A phenylalanine on a helix of the ribosomal subunit interface protein lies beside the hydrophobic side chains of neighboring strands, with charged and polar residues along the helix around it. This surface is the target, and the binder is a nanobody. Nothing here is measured in a lab: the structures are computed, and each effect is judged from the predicted interface.

Target sequence: MEIKTTGFDVLNEQDRKDFEKLSNEYSEKLLRKLKNISSLAIHLKDYSKEGKRSKYSIHARVLAPTKRDFKAEAFDWDFKRTLHKVFKKLENEIEHEFHASDEHKR

Starting nanobody: QVQLVESGGGSVQAGGSLRLSCAASGSNVFLAYMGWFRQAPGKEREGVAALSVFLGTTYYADSVKGRFTVSLDNAKNTVYLQMNSLKPEDTALYYCAAAGRYSGQPLDPSEYNYWGQGTQVTVSA

In silico complex, binder last:
């Protein structure tokens, strides 16, 4: 599996612990649904602006061997919430696509 | 399943440098840590350097800090260990390893699920 991350250097110690906890949880769920993953990419940006209610932008992409591409993004001021939103959206998109695909199994 | 294949081992004089490579292949596995471990004859396997795959955080044994650098090439799914200022006590069989969960103990060999076969590093005085 190809793995790519960018922008994670801005995370503080607590955010890194939160990432580890959520990643342990969601990696198990994602692997169960996908059966096989070619790549996983996560991109983080820090958008600290006056008046903004969003500090973090997280984009995630999962590529299955069938060339199907699953993407999700979320924005929030709290890192843990942003990451949870992204993983949940990604899980839901995969669930929807693979349930439709499963109806063609032999 | 993840297969790990090390390369880059060899013999070098003290003060020299070597770069180890570990190519990871396979599917259906989340990788949280990738790391380098070493075992000298008659000694226990010990952690040398590791990194968090998604976080980019690096970890080093005290004995190698400032001399060794671990890095990851995401495009090639390959982890590297750059070893500078090598000493005779660095002589060992070096293993690449990967962990499927974040444990908070990235240099503990018992936390790693996947192991390479090892590559020999020999440093002569």
């Amino acid at each position: 599996m190809e793995i790519k991350t960018t922008g994670f250097d801005v995370l503080n110690e607590q955010d890194r612990k939160d990432f580890e906890k959520l990643s342990n949880e969601y990696s198990e769920k994602l692997l169960r649904k996908l059966k096989n993953i070619s790549s996983l990419a996560i991109h983080l940006k820090d958008y600290s602006k006056e008046g903004k209610r969003s500090k973090y932008s997280i984009h995630a992409r999962v590529l299955a061997p069938t060339k199907r591409d699953f993407k999700a993004e979320a924005f929030d001021w709290d890192f843990k919430r942003t990451l949870h939103k992204v993983f949940k959206k990604l899980e839901n998109e995969i669930e929807h696509e693979f349930h439709a695909s499963d109806e063609h199994k032999r | 399943q993840v297969q790990l294949v090390e390369s880059g081992g060899g013999s070098v004089q003290a003060g020299g440098s070597l770069r180890l490579s570990c190519a990871a292949s396979g599917s259906n596995v989340f990788l949280a840590y990738m790391g380098w471990f070493r075992q000298a004859p008659g000694k226990e396997r010990e952690g040398v350097a590791a990194l968090s795959v998604f976080l980019g955080t690096t970890y080093y044994a005290d004995s190698v800090k400032g001399r060794f650098t671990v890095s990851l090439d995401n495009a090639k799914n390959t982890v590297y260990l750059q070893m500078n200022s090598l000493k005779p006590e660095d002589t060992a069989l070096y293993y690449c390893a990967a962990a499927g969960r974040y444990s908070g103990q990235p240099l503990d060999p018992s936390e790693y699920n996947y192991w390479g076969q090892g590559t020999q590093v020999t440093v002569s005085a």

Numbering is sequential along each chain, with no antibody scheme. At the start, the binder's Phe54 and Leu55 in CDR2 and Tyr102 in CDR3 all touch that phenylalanine, target Phe19, while Phe30 in CDR1 rests farther along the helix. Each mutant is made from the parent, the best design so far, and only an improvement replaces it.

Would G26R with Y102W count as affinity maturation? No, predicted affinity erodes sharply. In the parent, CDR1's Gly26 only grazes target Met1, whereas Tyr102 lies against target Phe19, Glu20, Ser23 and Asn24. Tryptophan may be too bulky there, but the mutant cannot be placed reliably, and either substitution could be responsible.

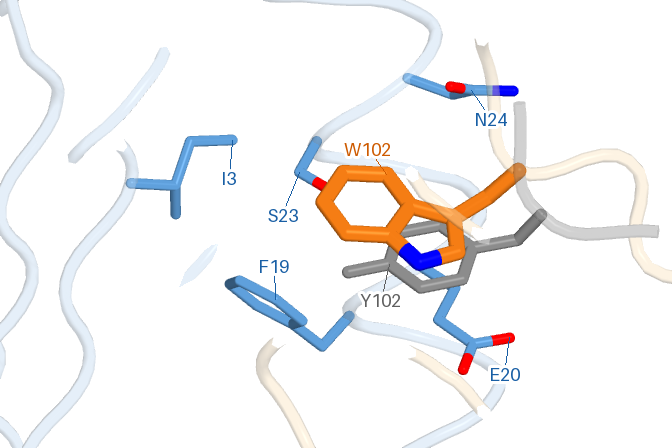
Y102W, with the old side chain gray, the new one orange, and target residues including Phe19, Glu20 and Asn24 blue. Dashes in these pictures mark polar contacts in a single prediction; the discussion ignores those that don't recur across predictions.

Does F54Y hurt binding? No, it is predicted to help. In CDR2, Tyr54 keeps the ring's contacts with target Thr5, Phe19 and Ile42. It gives up packing on target Ile3 and Leu40 and a backbone hydrogen bond to Thr5, but gains a hydrogen bond to the Leu40 backbone. The added hydroxyl plausibly suits this exposed piece of strand. The mutant becomes the parent.

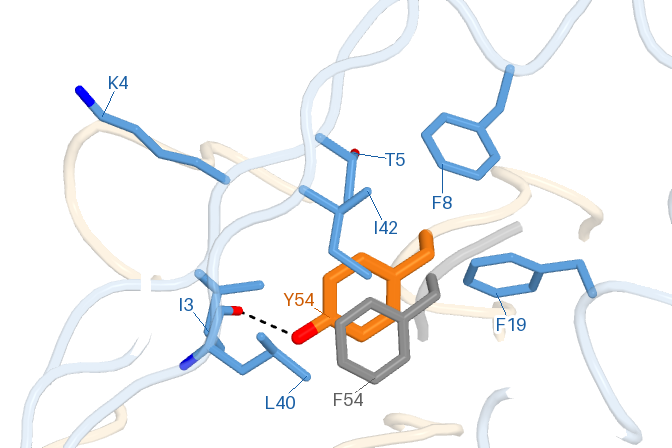
F54Y among target Ile3, Thr5, Phe19, Leu40 and Ile42.

Is the mutant with G26A, S27R, F30Y and L55I a poorer binder than the parent? Yes, it is predicted to be far poorer. The binder's Gly26 and Ser27 are peripheral, but Phe30 touches target Ser23, Ser27 and Leu40, and Leu55 nestles among target Phe8, Arg16, Phe19 and Glu20. Disturbing either packed position could be costly, though no dependable complex emerges to show it.

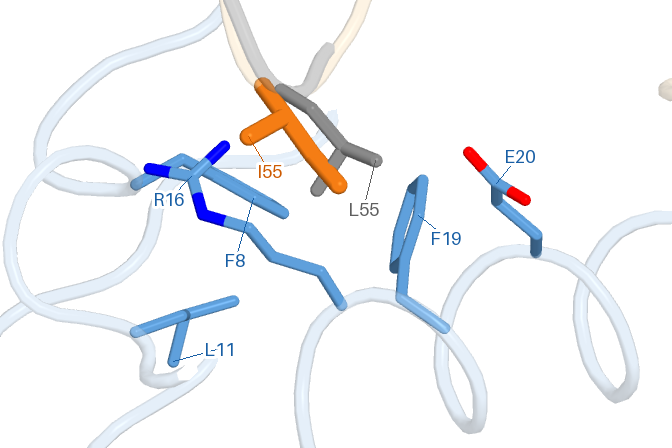
L55I laid onto the parent's pose, near target Phe8, Arg16, Phe19 and Glu20.

What are S27A, N28Y, Y54F and Y102M likely to do to binding? Likely diminish it greatly. Phe54 lacks the hydroxyl that presumably bonds to target Leu40, and Met102 removes a ring from target Phe19, Glu20 and Asn24. In CDR1, Tyr28 adds bulk where the parent's backbone pairs with target Ile37. With no trustworthy structure, these effects cannot be separated.

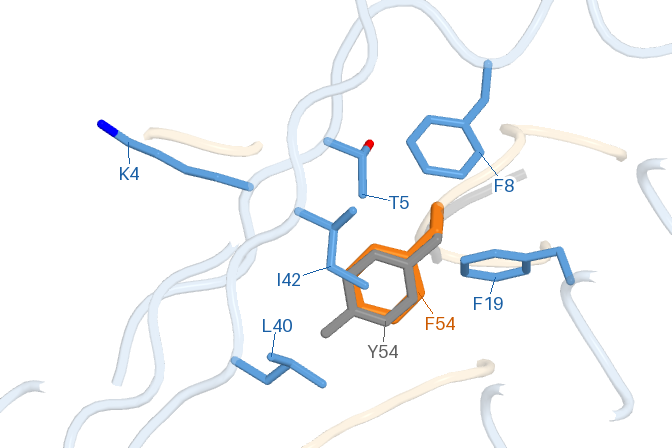
Y54F laid onto the parent's pose, beside target Thr5, Phe19, Leu40 and Ile42.

Do F30I and S52T leave binding unchanged? No, predicted binding goes up greatly. Where Phe30 touches target Ser23, Ser27 and Leu40, Ile30 meets target Met1, Ser27, Glu28 and Leu31. In CDR2, Ser52 has no steady partner, but Thr52 both packs against and hydrogen-bonds to target Glu20. The nanobody shifts, bringing Tyr54 against target Ile3 and Ser23. The two branched side chains may seat it better along the helix, and both carry forward.

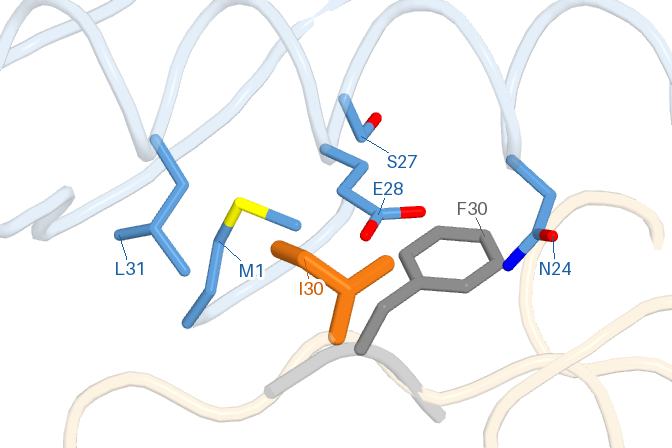
F30I, with the old binder laid onto the new pose, near target Met1, Ser27, Glu28 and Leu31.

How do L31F and Y54F alter the interaction? They leave its predicted strength about the same. CDR1 position 31 only brushes target Asn24 with either side chain. Phe54 loses tyrosine's hydrogen bond, which in this pose goes to target Ser27, and adds packing on target Leu40. That may be an even trade, and the parent stays.

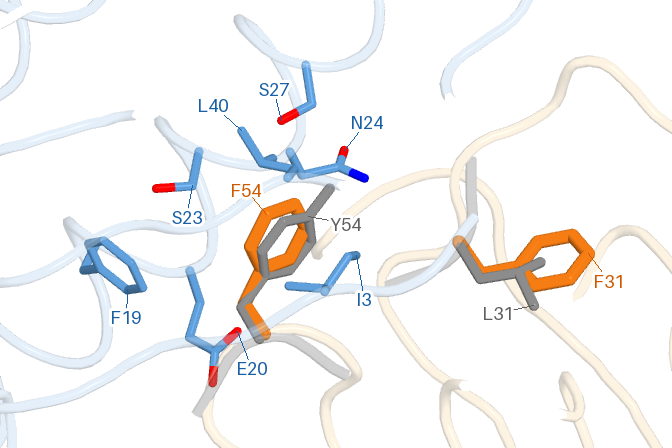
Y54F and L31F with target Phe19, Asn24, Ser27 and Leu40.

Would N28G, I30L, T52V and G56A mature affinity? No, they severely erode computed affinity. The binder's Asn28 and Gly56 make little contact, but Val52 lacks a hydroxyl for target Glu20, and Leu30 changes the branching next to target Met1 and Leu31. Either could matter, as could altered loop flexibility, but the mutant finds no convincing placement.

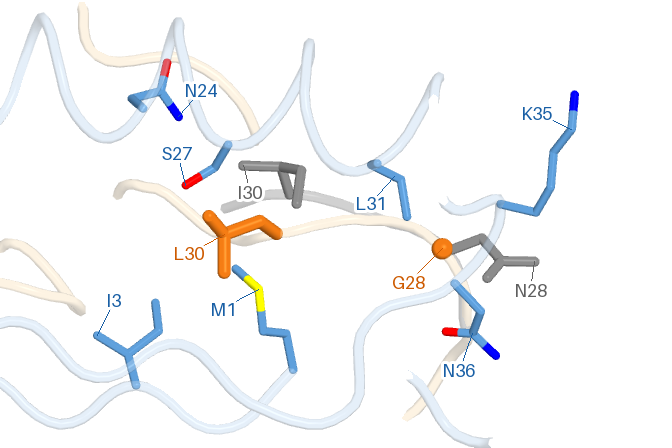
I30L and N28G laid onto the parent's pose, near target Met1, Ser27, Leu31 and Lys35.

Do L31S and Y54L hurt binding? Yes, predicted binding suffers. Binder position 31 stays marginal. Leu54 still reaches target Ile3, Phe19 and Ser23, but loses the contact with Asn24 and the hydrogen bond to target Ser27. A flat ring probably covers this patch better, although Ser31 may share the blame.

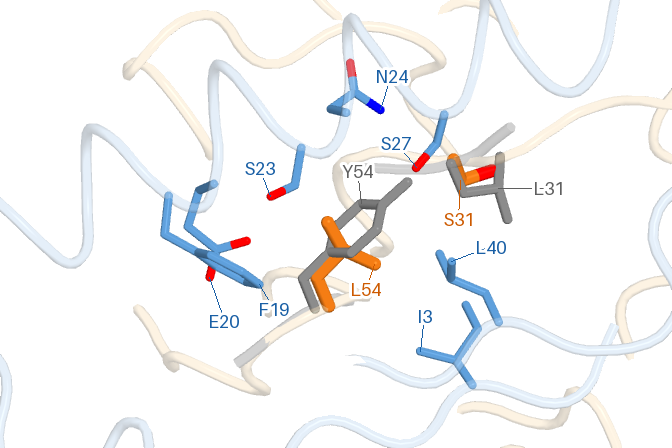
Y54L and L31S with target Ile3, Phe19, Ser23 and Asn24.

Is the mutant with L31F, Y33S, Y54F and Y102F a poorer binder than the parent? No, it is predicted to be a better one. Phe54 trades a hydrogen bond for packing on target Ser27 and Leu40. Phe102 leaves target Asn24 and lies along Lys17, Glu20 and Lys21, whose carbon stems can support a ring. Binder position 33 has no steady contact before or after, yet nearby Ala32 now touches target Asn24, and the Ile30 backbone bonds to target Asn24 and Glu28.

Since L31F and Y54F together are neutral, the gain seems to need Y33S, Y102F or both. All four substitutions enter the new parent.

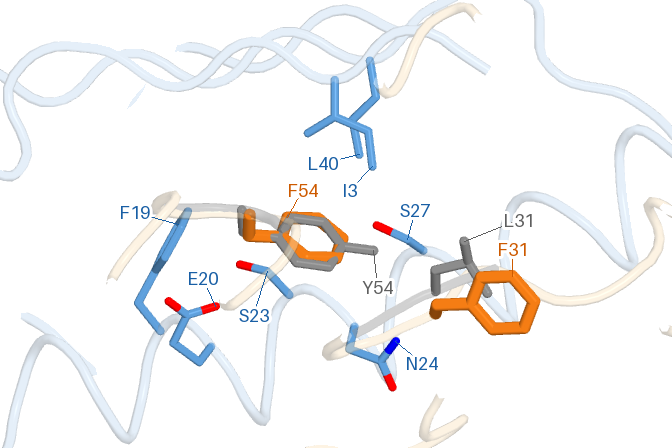
Y54F and L31F beside target Ile3, Phe19, Asn24, Ser27 and Leu40.

What is N28I likely to do to binding? Likely diminish it. Asn28 scarcely reaches the target, whereas Ile28 packs against target Ile3 and its neighbor Val29 gains contacts too. However, the binder's Ile30 loses target Met1 and Ser27 and its backbone bond to Glu28. The new hydrophobic contact appears to pull CDR1 out of a better arrangement.

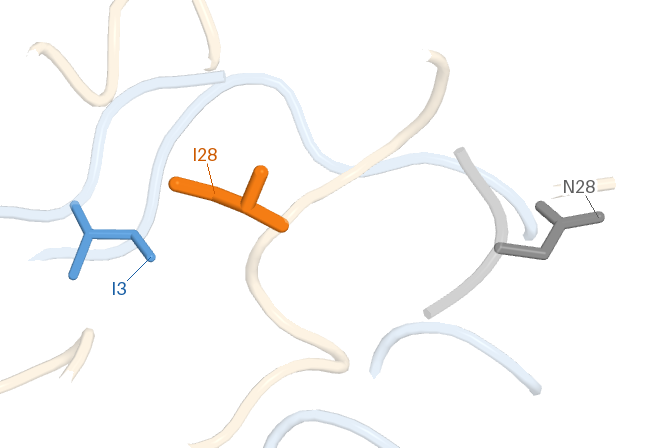
N28I near target Ile3, with the old binder laid onto the new pose.

Do N28D, V29L, F54Y and L55A leave binding unchanged? No, predicted binding falls steeply. Binder positions 28 and 29 sit at the rim, and earlier parents accommodate Tyr54. Suspicion therefore falls on Ala55, too short to fill leucine's place between target Phe8, Arg16 and Phe19, though there is no reliable structure to confirm it.

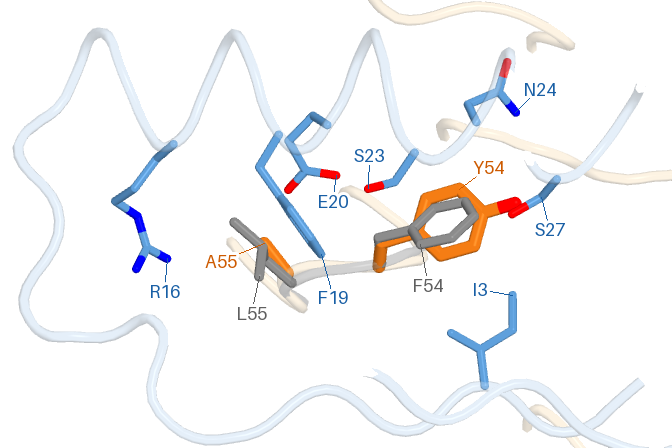
F54Y and L55A laid onto the parent's pose, near target Ile3, Arg16, Phe19 and Glu20.

How does T52S alter the interaction? The modelled interaction is greatly diminished, and the nanobody no longer settles into a credible pose. The parent's Thr52 packs against target Glu20 and hydrogen-bonds to it. Serine keeps the hydroxyl but lacks the methyl, which may supply packing and hold the hydroxyl in position. The starting design manages with serine, so this need seems tied to the shifted pose.

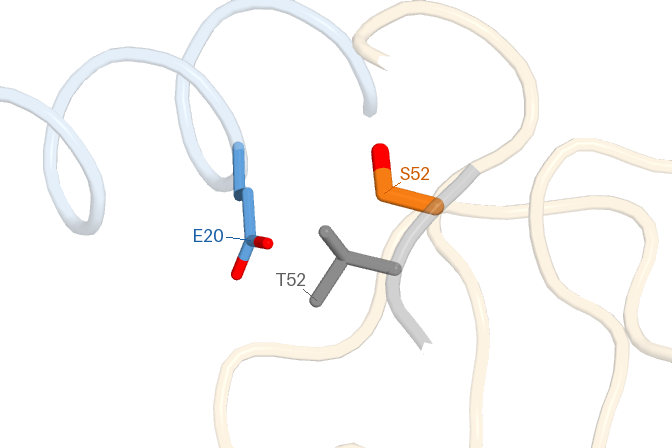
T52S beside target Glu20.

Would G100R count as affinity maturation? No, predicted affinity stays flat. In CDR3, Arg100 keeps glycine's backbone bond to target Asn24, and both it and Arg101 form salt bridges with target Glu28. Meanwhile the binder's Ile30 loses its packing on that glutamate and both backbone hydrogen bonds. The charge pairs seem merely to replace what they displace, so Gly100 stays.

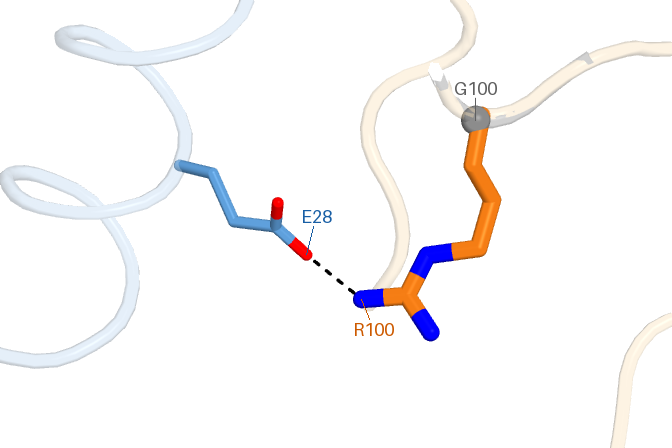
G100R beside target Glu28.

Do I30V, A32D, L55G and F102W hurt binding? Yes, predicted binding suffers badly. Val30 and Gly55 shrink two well-packed side chains, Asp32 puts a charge where alanine touches target Asn24, and Trp102 enlarges the ring beside target Lys17 and Lys21. Any of these might do harm, and the complex is too uncertain to say which.

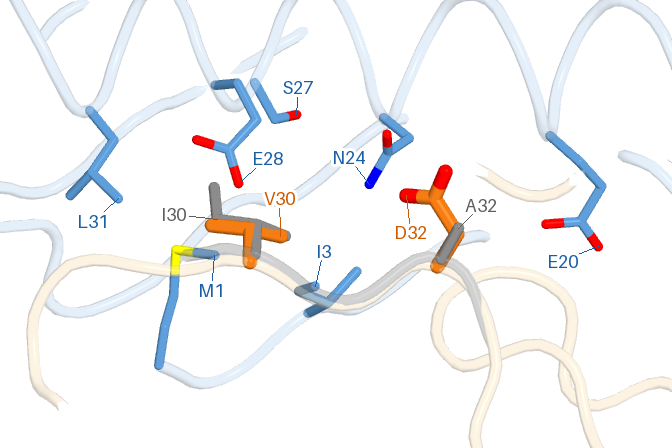
I30V and A32D laid onto the parent's pose, near target Met1, Asn24, Glu28 and Leu31.

Is the mutant with A32M and L55A a poorer binder than the parent? Yes, it is expected to be much poorer. Methionine may crowd target Asn24 where alanine fits, while Ala55 would leave a gap by target Phe8 and Arg16. Both ideas rest on the parent's contacts, since the mutant yields no clear binding mode.

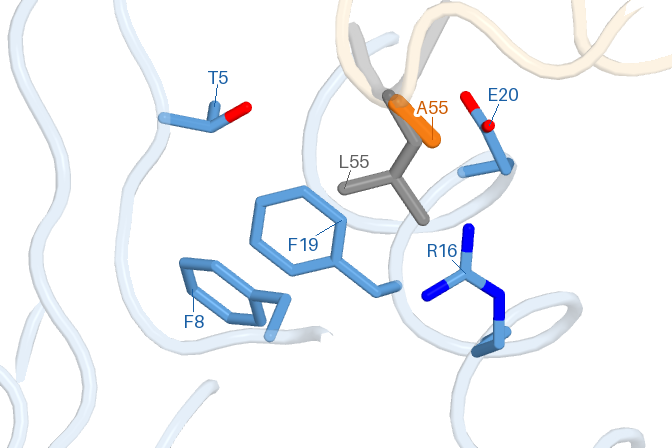
L55A laid onto the parent's pose, among target Phe8, Arg16, Phe19 and Glu20.

What are F31M, F54W, G100F and F102Y likely to do to binding? Likely diminish it. All four positions keep their contacts, and Trp54 even adds target Ile42. The visible loss is at the binder's Ile30, which gives up its backbone bonds to target Asn24 and Glu28 and its packing on the latter. Added bulk may nudge CDR1 away, here without a compensating salt bridge.

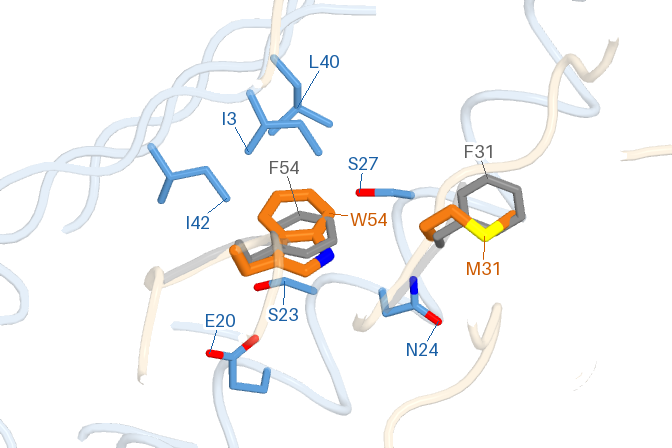
F54W and F31M with target Ile3, Asn24, Leu40 and Ile42.

Do I30F and L55F leave binding unchanged? No, computed binding drops sharply. Phe30 picks up target Ile3 but loses target Glu28 and Leu31 and both backbone hydrogen bonds. Phe55 adds target Thr5 but loses its backbone bond to Glu20, and the binder's Thr57 lets go of target Arg16. The larger rings may hold the loops too far out for these polar contacts.

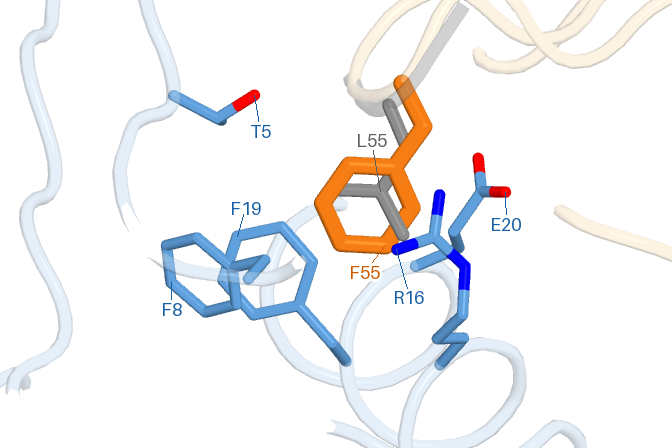
L55F among target Thr5, Phe8, Arg16, Phe19 and Glu20.

How do S33A, L55A, G100P and F102Y alter the interaction? The predicted interaction is greatly diminished. Ala55 still touches target Phe19 and Glu20 but no longer reaches Phe8 or Arg16. Tyr102 loses target Lys17, and the binder's Ile30 loses its backbone bonds. Ala33 stays out of contact, and Pro100 keeps the bond to target Asn24. The space leucine vacates is a plausible cause, though not an isolated one.

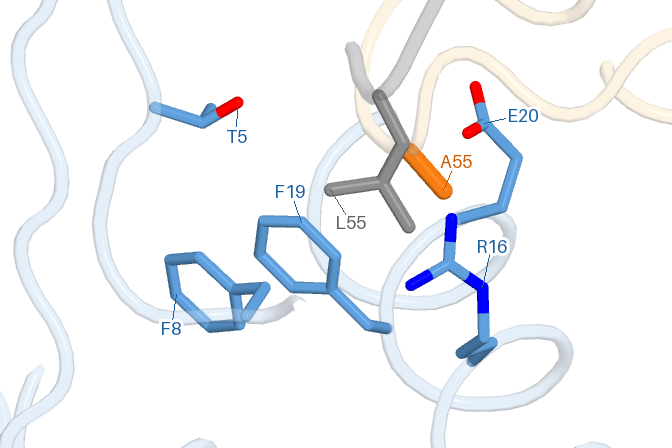
L55A among target Thr5, Phe8, Arg16, Phe19 and Glu20.

Would F31G with L55P mature affinity? No, predicted affinity erodes heavily, and no reliable complex forms in the model. Phe31 hardly touches the target, though glycine could loosen CDR1. Proline removes leucine's reach toward target Phe8 and Arg16 and may distort a backbone that bonds to target Glu20.

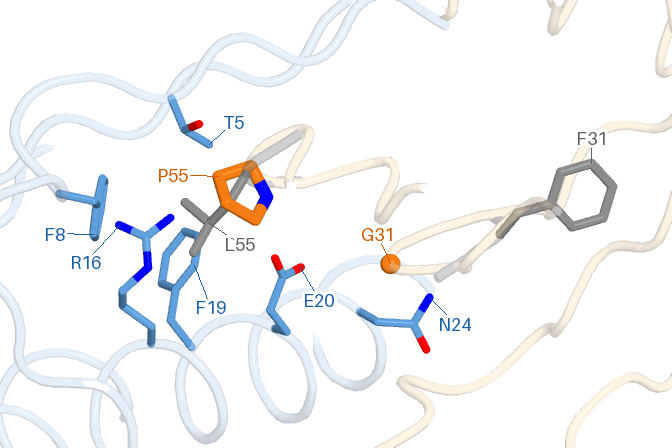
L55P and F31G laid onto the parent's pose, near target Phe8, Arg16, Glu20 and Asn24.

The best design overall carries F30I, L31F, Y33S, S52T and Y102F, with position 54 back at phenylalanine. It has a confidently modelled interface and is predicted to bind far better than the start.

Final nanobody: QVQLVESGGGSVQAGGSLRLSCAASGSNVIFASMGWFRQAPGKEREGVAALTVFLGTTYYADSVKGRFTVSLDNAKNTVYLQMNSLKPEDTALYYCAAAGRFSGQPLDPSEYNYWGQGTQVTVSA

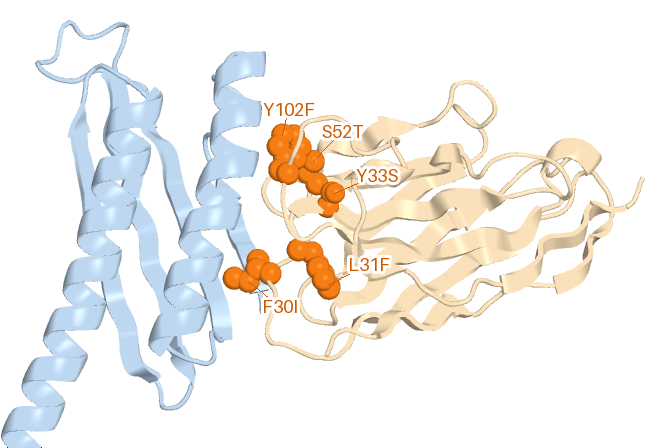
The final complex, with the target pale blue, the binder pale orange, and side chains that differ from the start as orange spheres.

For this target, the predictions favor a hydrophobic pair in CDR2 around target Phe19. Binder position 54 suits phenylalanine or tyrosine, spanning helix and strands, and position 55 suits leucine, reaching target Phe8 and Arg16. Every mutant that replaces Leu55 fares far worse, although each carries other substitutions too. The clearest single preference is for threonine at 52, against target Glu20.

Along the helix, the predictions favor isoleucine at binder position 30, with its backbone close enough to bond to target Asn24 and Glu28. The best design also sets a small Ala32 against target Asn24 and a Phe102 ring across target Lys17, Glu20 and Lys21, though none of these three is tested alone. Its Thr57, Asn74 and Gly100 backbone add hydrogen bonds to target Arg16, the Ile3 backbone and Asn24, respectively. The predictions discourage trimming the CDR2 side chains, and they discourage added bulk that gains a contact while unseating Ile30.